User: What is the target, and where does the binder sit?

Model: The target is a peptidase M48 domain-containing protein from Burkholderiaceae, possibly a single domain of it. A nanobody is modelled against a mostly helical surface and the adjoining C-terminal tail. All structures and outcomes here are computed rather than measured, so they may be mistaken.

User: Here are the sequences, each numbered sequentially, without an antibody numbering scheme.

Target: MKNFFARATPWHTVQTGDLMGHLTSSEQAAVIAHERGHLAHWHAEKRLMWFLTLAVFWNWHGFLKMCERQELEADGYAISCGHGRGLRMFLIKHGSRRKHLGYPCLHKRLEALDVR

Starting nanobody: QVQLQESGGGLVQAGGSLRLSCTTSGFTSDIYIISWFRQAPGEEREFVGAIVAGNGYTDYADSVKGRFTISRDNAKNTFYLQMNSLKTEDTAVYYCAALYFDGDRYRGRYYRLYWGQGTQVTVSS

Folding the sequences together gives this model.
């Protein structure tokens, strides 16, 4: 059972999960574009380097701030691919209002997706 | 201030090639995304491809993959869309767009998407 929408894999692919069936086509494309943004910016590799250099243990707050910036970068990538509105709708419908470590709060993401 | 100017559009025969340019100015760093879109009459604007300026990563819509290439010049102020093996369905107005993240606690924290004016590409059979 793949109980998720989509994720970037270590093989530089986007894997879709079973929850994708709950999304409109626009939302699906936006979630995929967001995950491709992680690939385009080498986010997993940058996180791995923090662990390999032990920086995560010396600067935990810095690691979490980097992860938050990386989520916003992936949102930006989705906008640059034309999927900003779809991603915003996805977050409105499915975004967690609870704060999660390494993720910007939902309000911050929705504000950033209000492209001028 | 951030400004974008497209150039290089024109008329070309099917099977031919054309290179569009997007000249950028006003960026304070090399970290931004340049994307290309196109819009044919009566259709919605369609994503063509993007380049992440800081690391050179490129991605393309399936309809143009293998035929179009995005690149950046060494001065890092001009981005190119090389269009090869052109087809009549590639006829459209082509726009470049630049994504810039304006992150400051007093100015708001949102993306700014800057558009060029567009350049017409017409592919004749």

Each mutant is made from and compared with the reference, the best design so far. What does changing binder tyrosine 57 to aspartate do?

Model: It is strongly disfavored by the calculation. Tyr57 in CDR2 rests against target Ala40, and a short, charged side chain probably covers that nonpolar spot poorly. The mutant has no reliable pose.

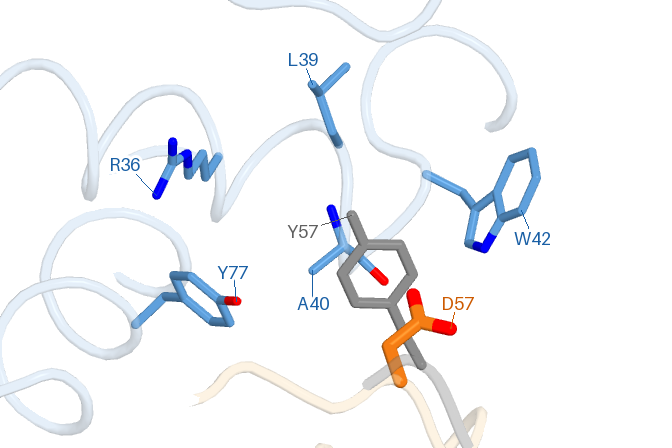
Tyrosine 57 to aspartate, with the old side chain gray, the new one orange, and target residues including Leu39 and Ala40 blue. The close-ups each come from a single predicted structure, whose polar contacts are dashed; the text counts only contacts that most of the models share.

User: And aspartate 59 to glycine?

Model: That is far inferior by the score. Asp59 in CDR2 forms a salt bridge with target Arg36 and a hydrogen bond to target Tyr77. Glycine has no side chain for either, and the binder's placement becomes uncertain.

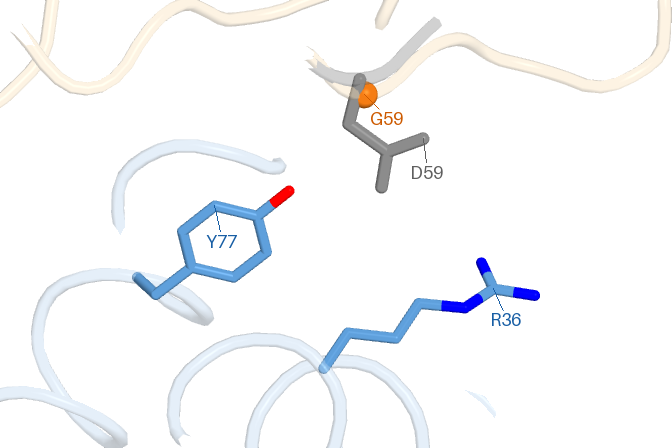
Aspartate 59 to glycine, with target Arg36 and Tyr77.

User: What about isoleucine 33 to glutamine?

Model: It is expected to reduce affinity sharply. Ile33 in CDR1 lies against target Tyr77 and Ser80. No dependable complex emerges with glutamine, whose polar amide may suit this patch less than a branched hydrocarbon.

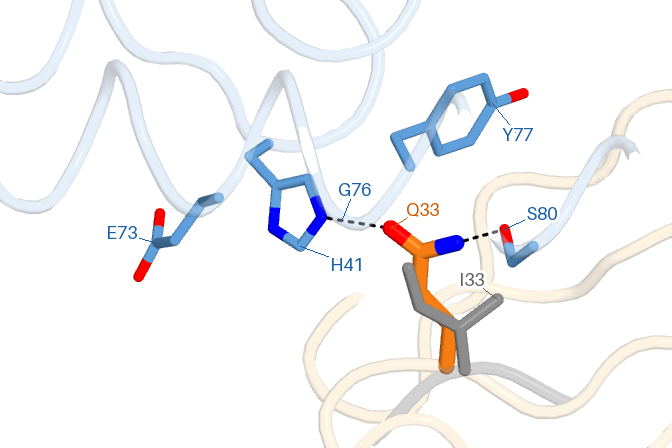
Isoleucine 33 to glutamine, with target His41, Tyr77 and Ser80.

User: How does isoleucine 31 to asparagine fare?

Model: It outperforms the start in silico and becomes the reference. Ile31 in CDR1 has no persistent target contact, while Asn31 just grazes target Glu73. A polar residue may be more comfortable beside that charge, though so faint a contact explains little.

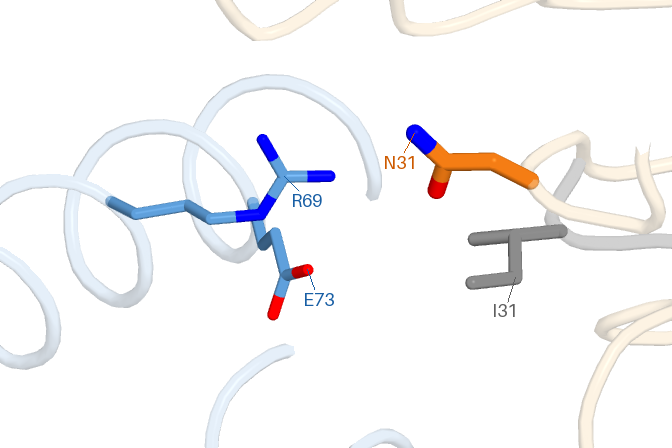
Isoleucine 31 to asparagine, with target Arg69 and Glu73.

User: And phenylalanine 101 to histidine?

Model: This mutant is superior by the score, so His101 joins Asn31 in the reference. Phe101 in CDR3 only brushes target Arg69, histidine holds no lasting contact, and binder Tyr111 loses its packing against target Ile79. The contacts do not explain the gain.

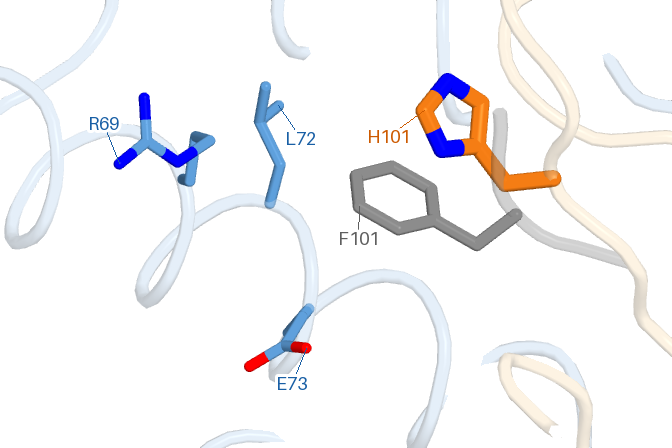
Phenylalanine 101 to histidine, with target Arg69, Leu72 and Glu73.

User: What happens with glycine 103 to tyrosine?

Model: It underperforms in silico. Neither residue at this CDR3 position engages the target, but binder Arg109 loses its salt bridge and hydrogen bond to target Asp114, while also leaving the like-charged target Arg116. Glycine may permit a loop shape that tyrosine disturbs.

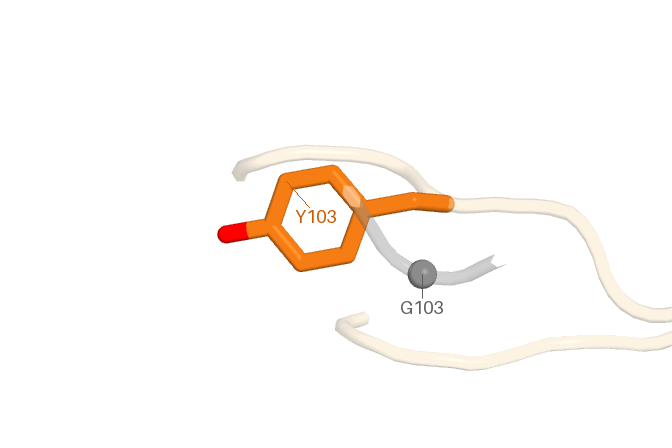
Glycine 103 to tyrosine, with no target residue close enough to draw.

User: And valine 52 to tyrosine?

Model: The calculation disfavors it heavily. Val52 in CDR2 nestles against target His41 and Tyr77. A large ring probably does not fit there, although the mutant gives no trustworthy pose to inspect.

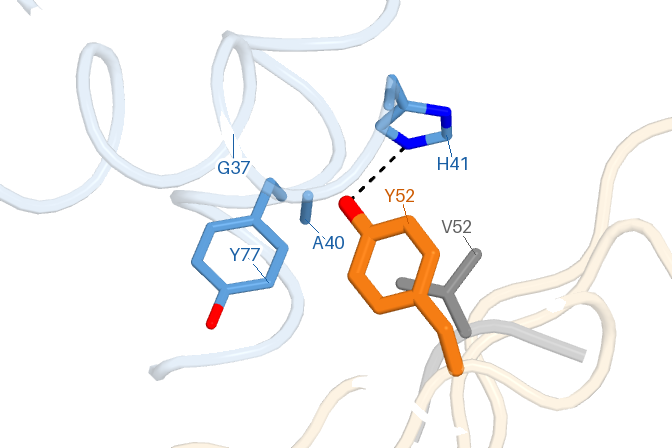
Valine 52 to tyrosine, with target Ala40, His41 and Tyr77.

User: What does tyrosine 111 to phenylalanine do?

Model: It is expected to enhance affinity and is carried into the reference. Tyr111 in CDR3 hydrogen-bonds to the backbone of target Leu72 and touches Gly76. Phe111 gives up that bond but lies against target Gly76, Ile79 and Ala112. Without the hydroxyl, the ring seems to settle better into this nonpolar patch.

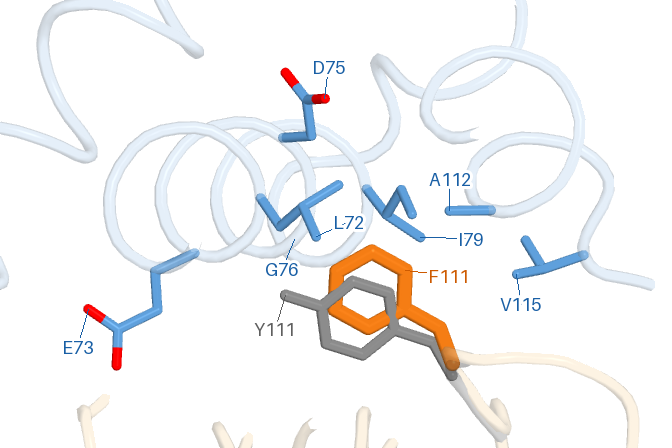
Tyrosine 111 to phenylalanine, with target Leu72, Gly76, Ile79 and Ala112.

User: How does isoleucine 33 to glutamine fare in this reference?

Model: It is again far inferior by the score. Gln33 keeps isoleucine's contacts with target Tyr77 and Ser80 and adds a hydrogen bond to Ser80, which binder Leu99 now touches too. The cost of burying an amide may outweigh these additions.

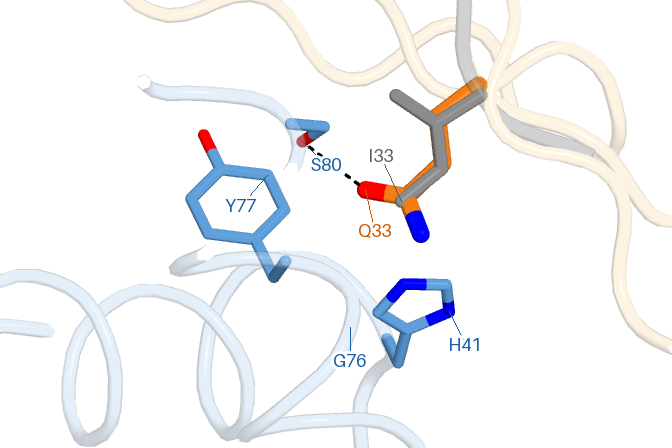
Isoleucine 33 to glutamine, with target Gly76, Tyr77 and Ser80.

User: And glycine 103 to tyrosine in this background?

Model: The calculation still disfavors it. Position 103 stays off the target, while binder Tyr110 loses target Leu72 and binder Leu99 gains target Ser80. This again suggests an indirect effect through the loop.

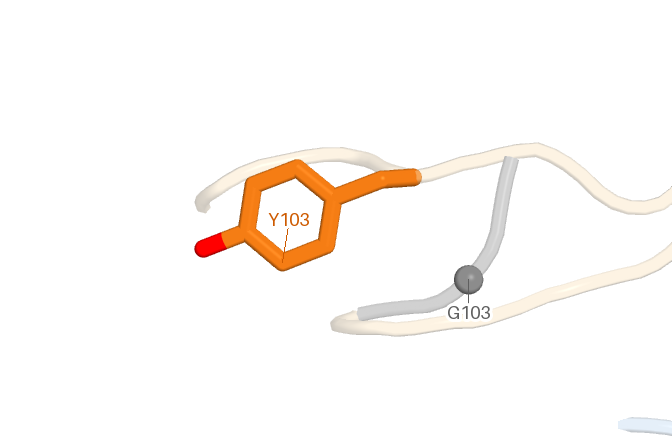
Glycine 103 to tyrosine, with the old binder laid onto the new pose and no target residue near enough to draw.

User: What about reverting histidine 101 to phenylalanine?

Model: The two are about level by the score, so His101 stays. Histidine here skims target Glu73, whereas phenylalanine presses against target Leu72 and Glu73, and binder Tyr110 gains target Lys108. Histidine's earlier advantage may depend on the surrounding sequence.

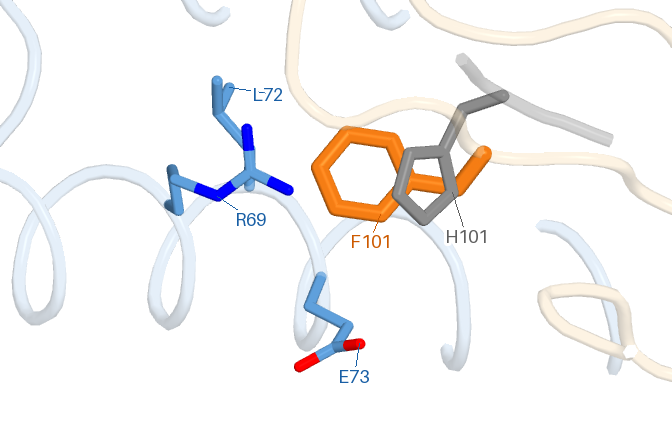
Histidine 101 to phenylalanine, with target Arg69, Leu72 and Glu73.

User: And arginine 109 to lysine?

Model: Predicted affinity is essentially unchanged, and the reference stands. In CDR3, lysine preserves the salt bridge to target Asp114 and the hydrogen bond to its backbone. It loses arginine's packing there but avoids the like charge of target Arg116, perhaps an even trade.

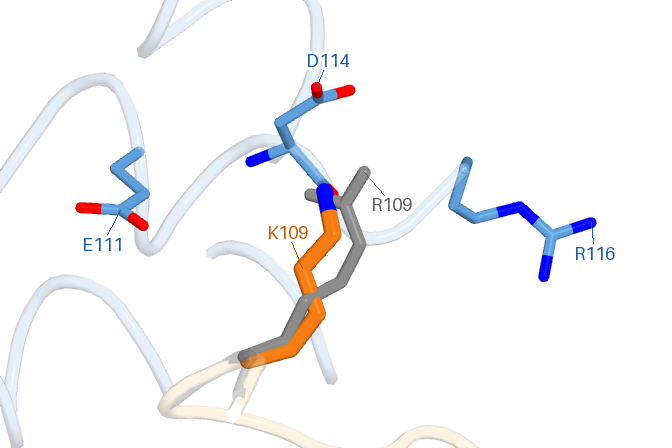
Arginine 109 to lysine, with target Glu111, Asp114 and Arg116.

User: What does phenylalanine 111 to valine do?

Model: It underperforms by a wide margin in silico. The ring's contacts with target Gly76, Ile79 and Ala112 vanish, presumably because valine is too short. Binder Tyr110 also loses target Leu72, although binder Leu99 gains target Ser80.

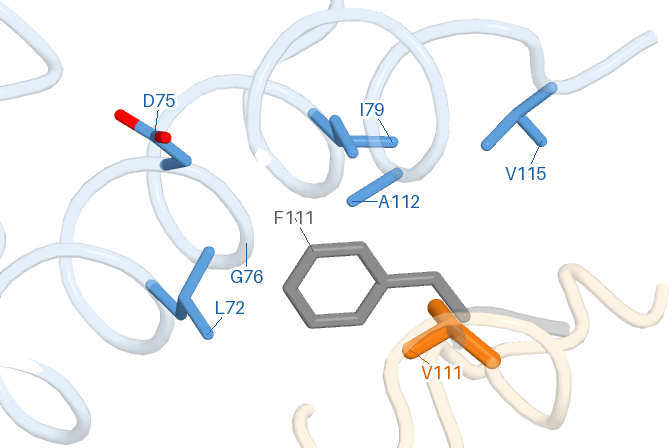
Phenylalanine 111 to valine, with target Gly76, Ile79 and Ala112.

User: How about serine 35 to histidine?

Model: This substitution is expected to reduce affinity greatly. Ser35 in CDR1 hydrogen-bonds to the backbone of target Ser80, an approach that likely leaves no room for a ring. The mutant cannot be placed with confidence.

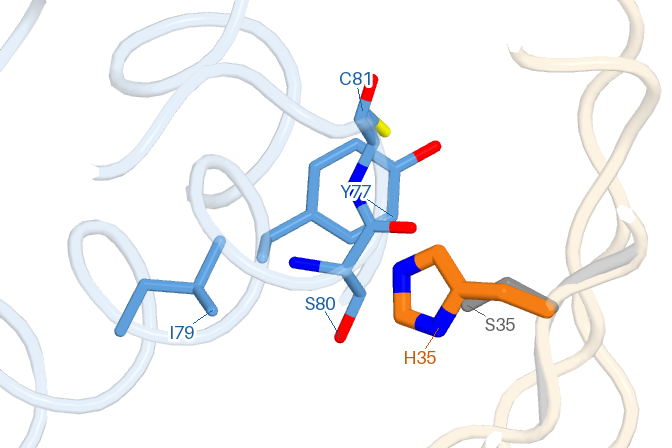
Serine 35 to histidine, with the mutant laid onto the earlier design's pose beside target Ser80 and Cys81.

User: And aspartate 59 to serine?

Model: By the score, it is inferior. Serine retains the hydrogen bond to target Tyr77 but loses the salt bridge with target Arg36. Together with glycine's larger drop in the starting design, this suggests that both interactions contribute.

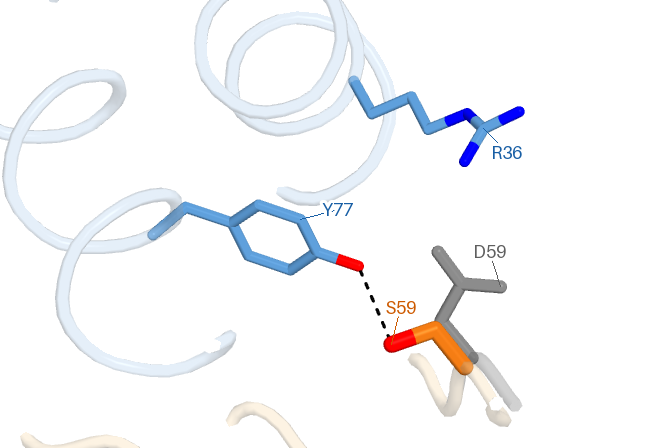
Aspartate 59 to serine, with target Arg36 and Tyr77.

User: What about aspartate 102 to glutamate?

Model: The calculation has no real preference, so Asp102 remains. Neither side chain at this CDR3 position makes sustained contact with the target, and the charge is conserved.

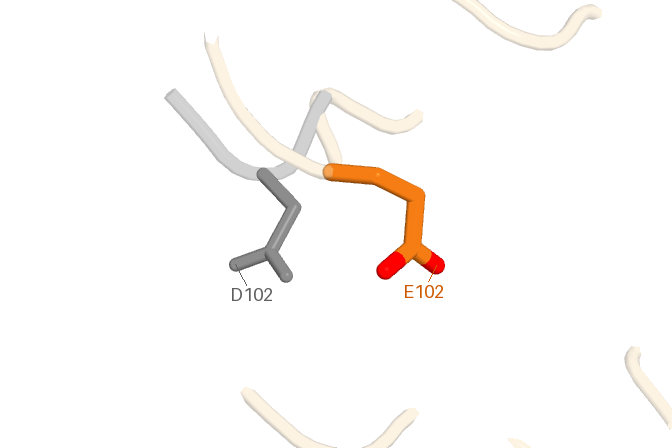
Aspartate 102 to glutamate, with no target residue within drawing range.

User: How does tyrosine 57 to lysine fare?

Model: It underperforms the reference in silico. Tyr57 here covers target Leu39 and Ala40, while lysine reaches only Ala40. Its hydrocarbon stem may partly replace the ring, which would fit a milder loss than with aspartate.

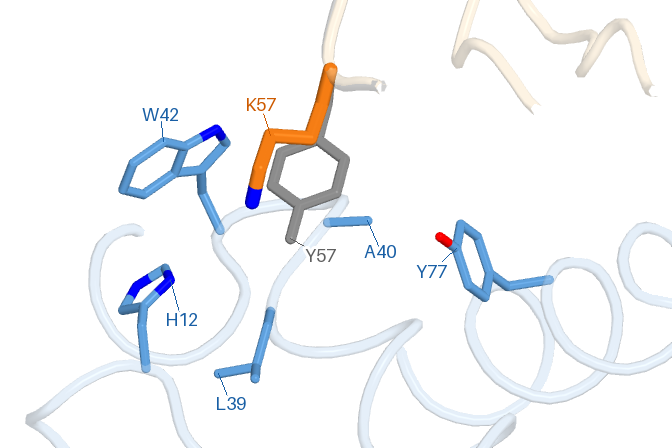
Tyrosine 57 to lysine, with target Leu39, Ala40 and Trp42.

User: And arginine 109 to histidine?

Model: It performs about equally in silico, and Arg109 is kept. Histidine retains the packing and backbone hydrogen bond with target Asp114 but lacks the salt bridge. It also rests against target Arg116, where arginine brings a like charge, which may offset the loss.

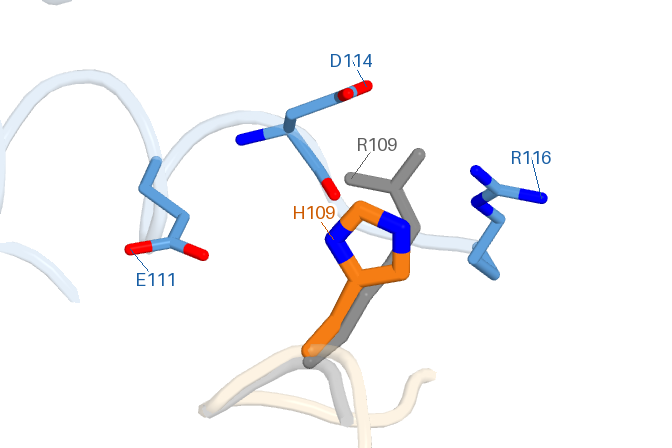
Arginine 109 to histidine, with target Glu111, Asp114 and Arg116.

User: Which design ranks highest overall?

Model: The one combining isoleucine 31 to asparagine, phenylalanine 101 to histidine and tyrosine 111 to phenylalanine. It is far superior to the start by the score, with a moderately confident predicted interface.

Its sequence: QVQLQESGGGLVQAGGSLRLSCTTSGFTSDNYIISWFRQAPGEEREFVGAIVAGNGYTDYADSVKGRFTISRDNAKNTFYLQMNSLKTEDTAVYYCAALYHDGDRYRGRYFRLYWGQGTQVTVSS

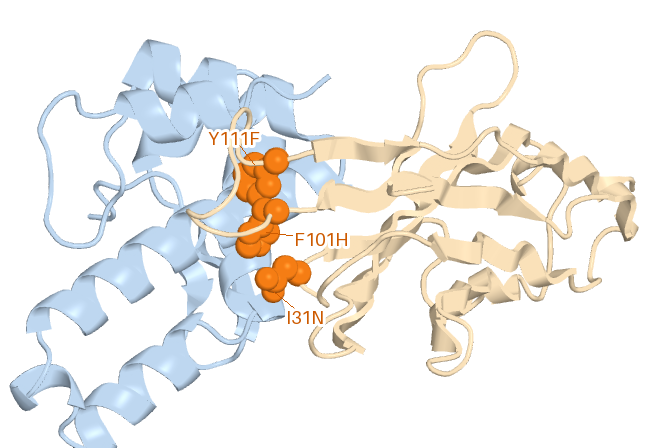
The whole final complex, with the target pale blue, the binder pale orange and side chains that differ from the start as orange spheres.

User: What does this target want from a binder?

Model: The predictions favor close nonpolar packing around the target helix bearing Gly76, Tyr77, Ile79 and Ser80. On the binder, that means phenylalanine at 111, hydrophobic Ile33 and compact Val52, with aromatic Tyr57 covering target Leu39 and Ala40 nearby. They also favor a small hydrogen-bonding residue at 35 and an acidic one at 59, facing target Arg36. Framework Phe37 and Phe47 touch target Cys81, but no mutant tests them.

At the binder's edges, the predictions prefer asparagine to isoleucine at 31 and tolerate glutamate at 102 and lysine or histidine at 109. With Phe111 present, histidine and phenylalanine serve about equally at 101. They disfavor bulky rings at 35, 52 and 103, glutamine at 33, charged replacements at 57, losing the acid at 59, and shrinking the ring at 111 to valine.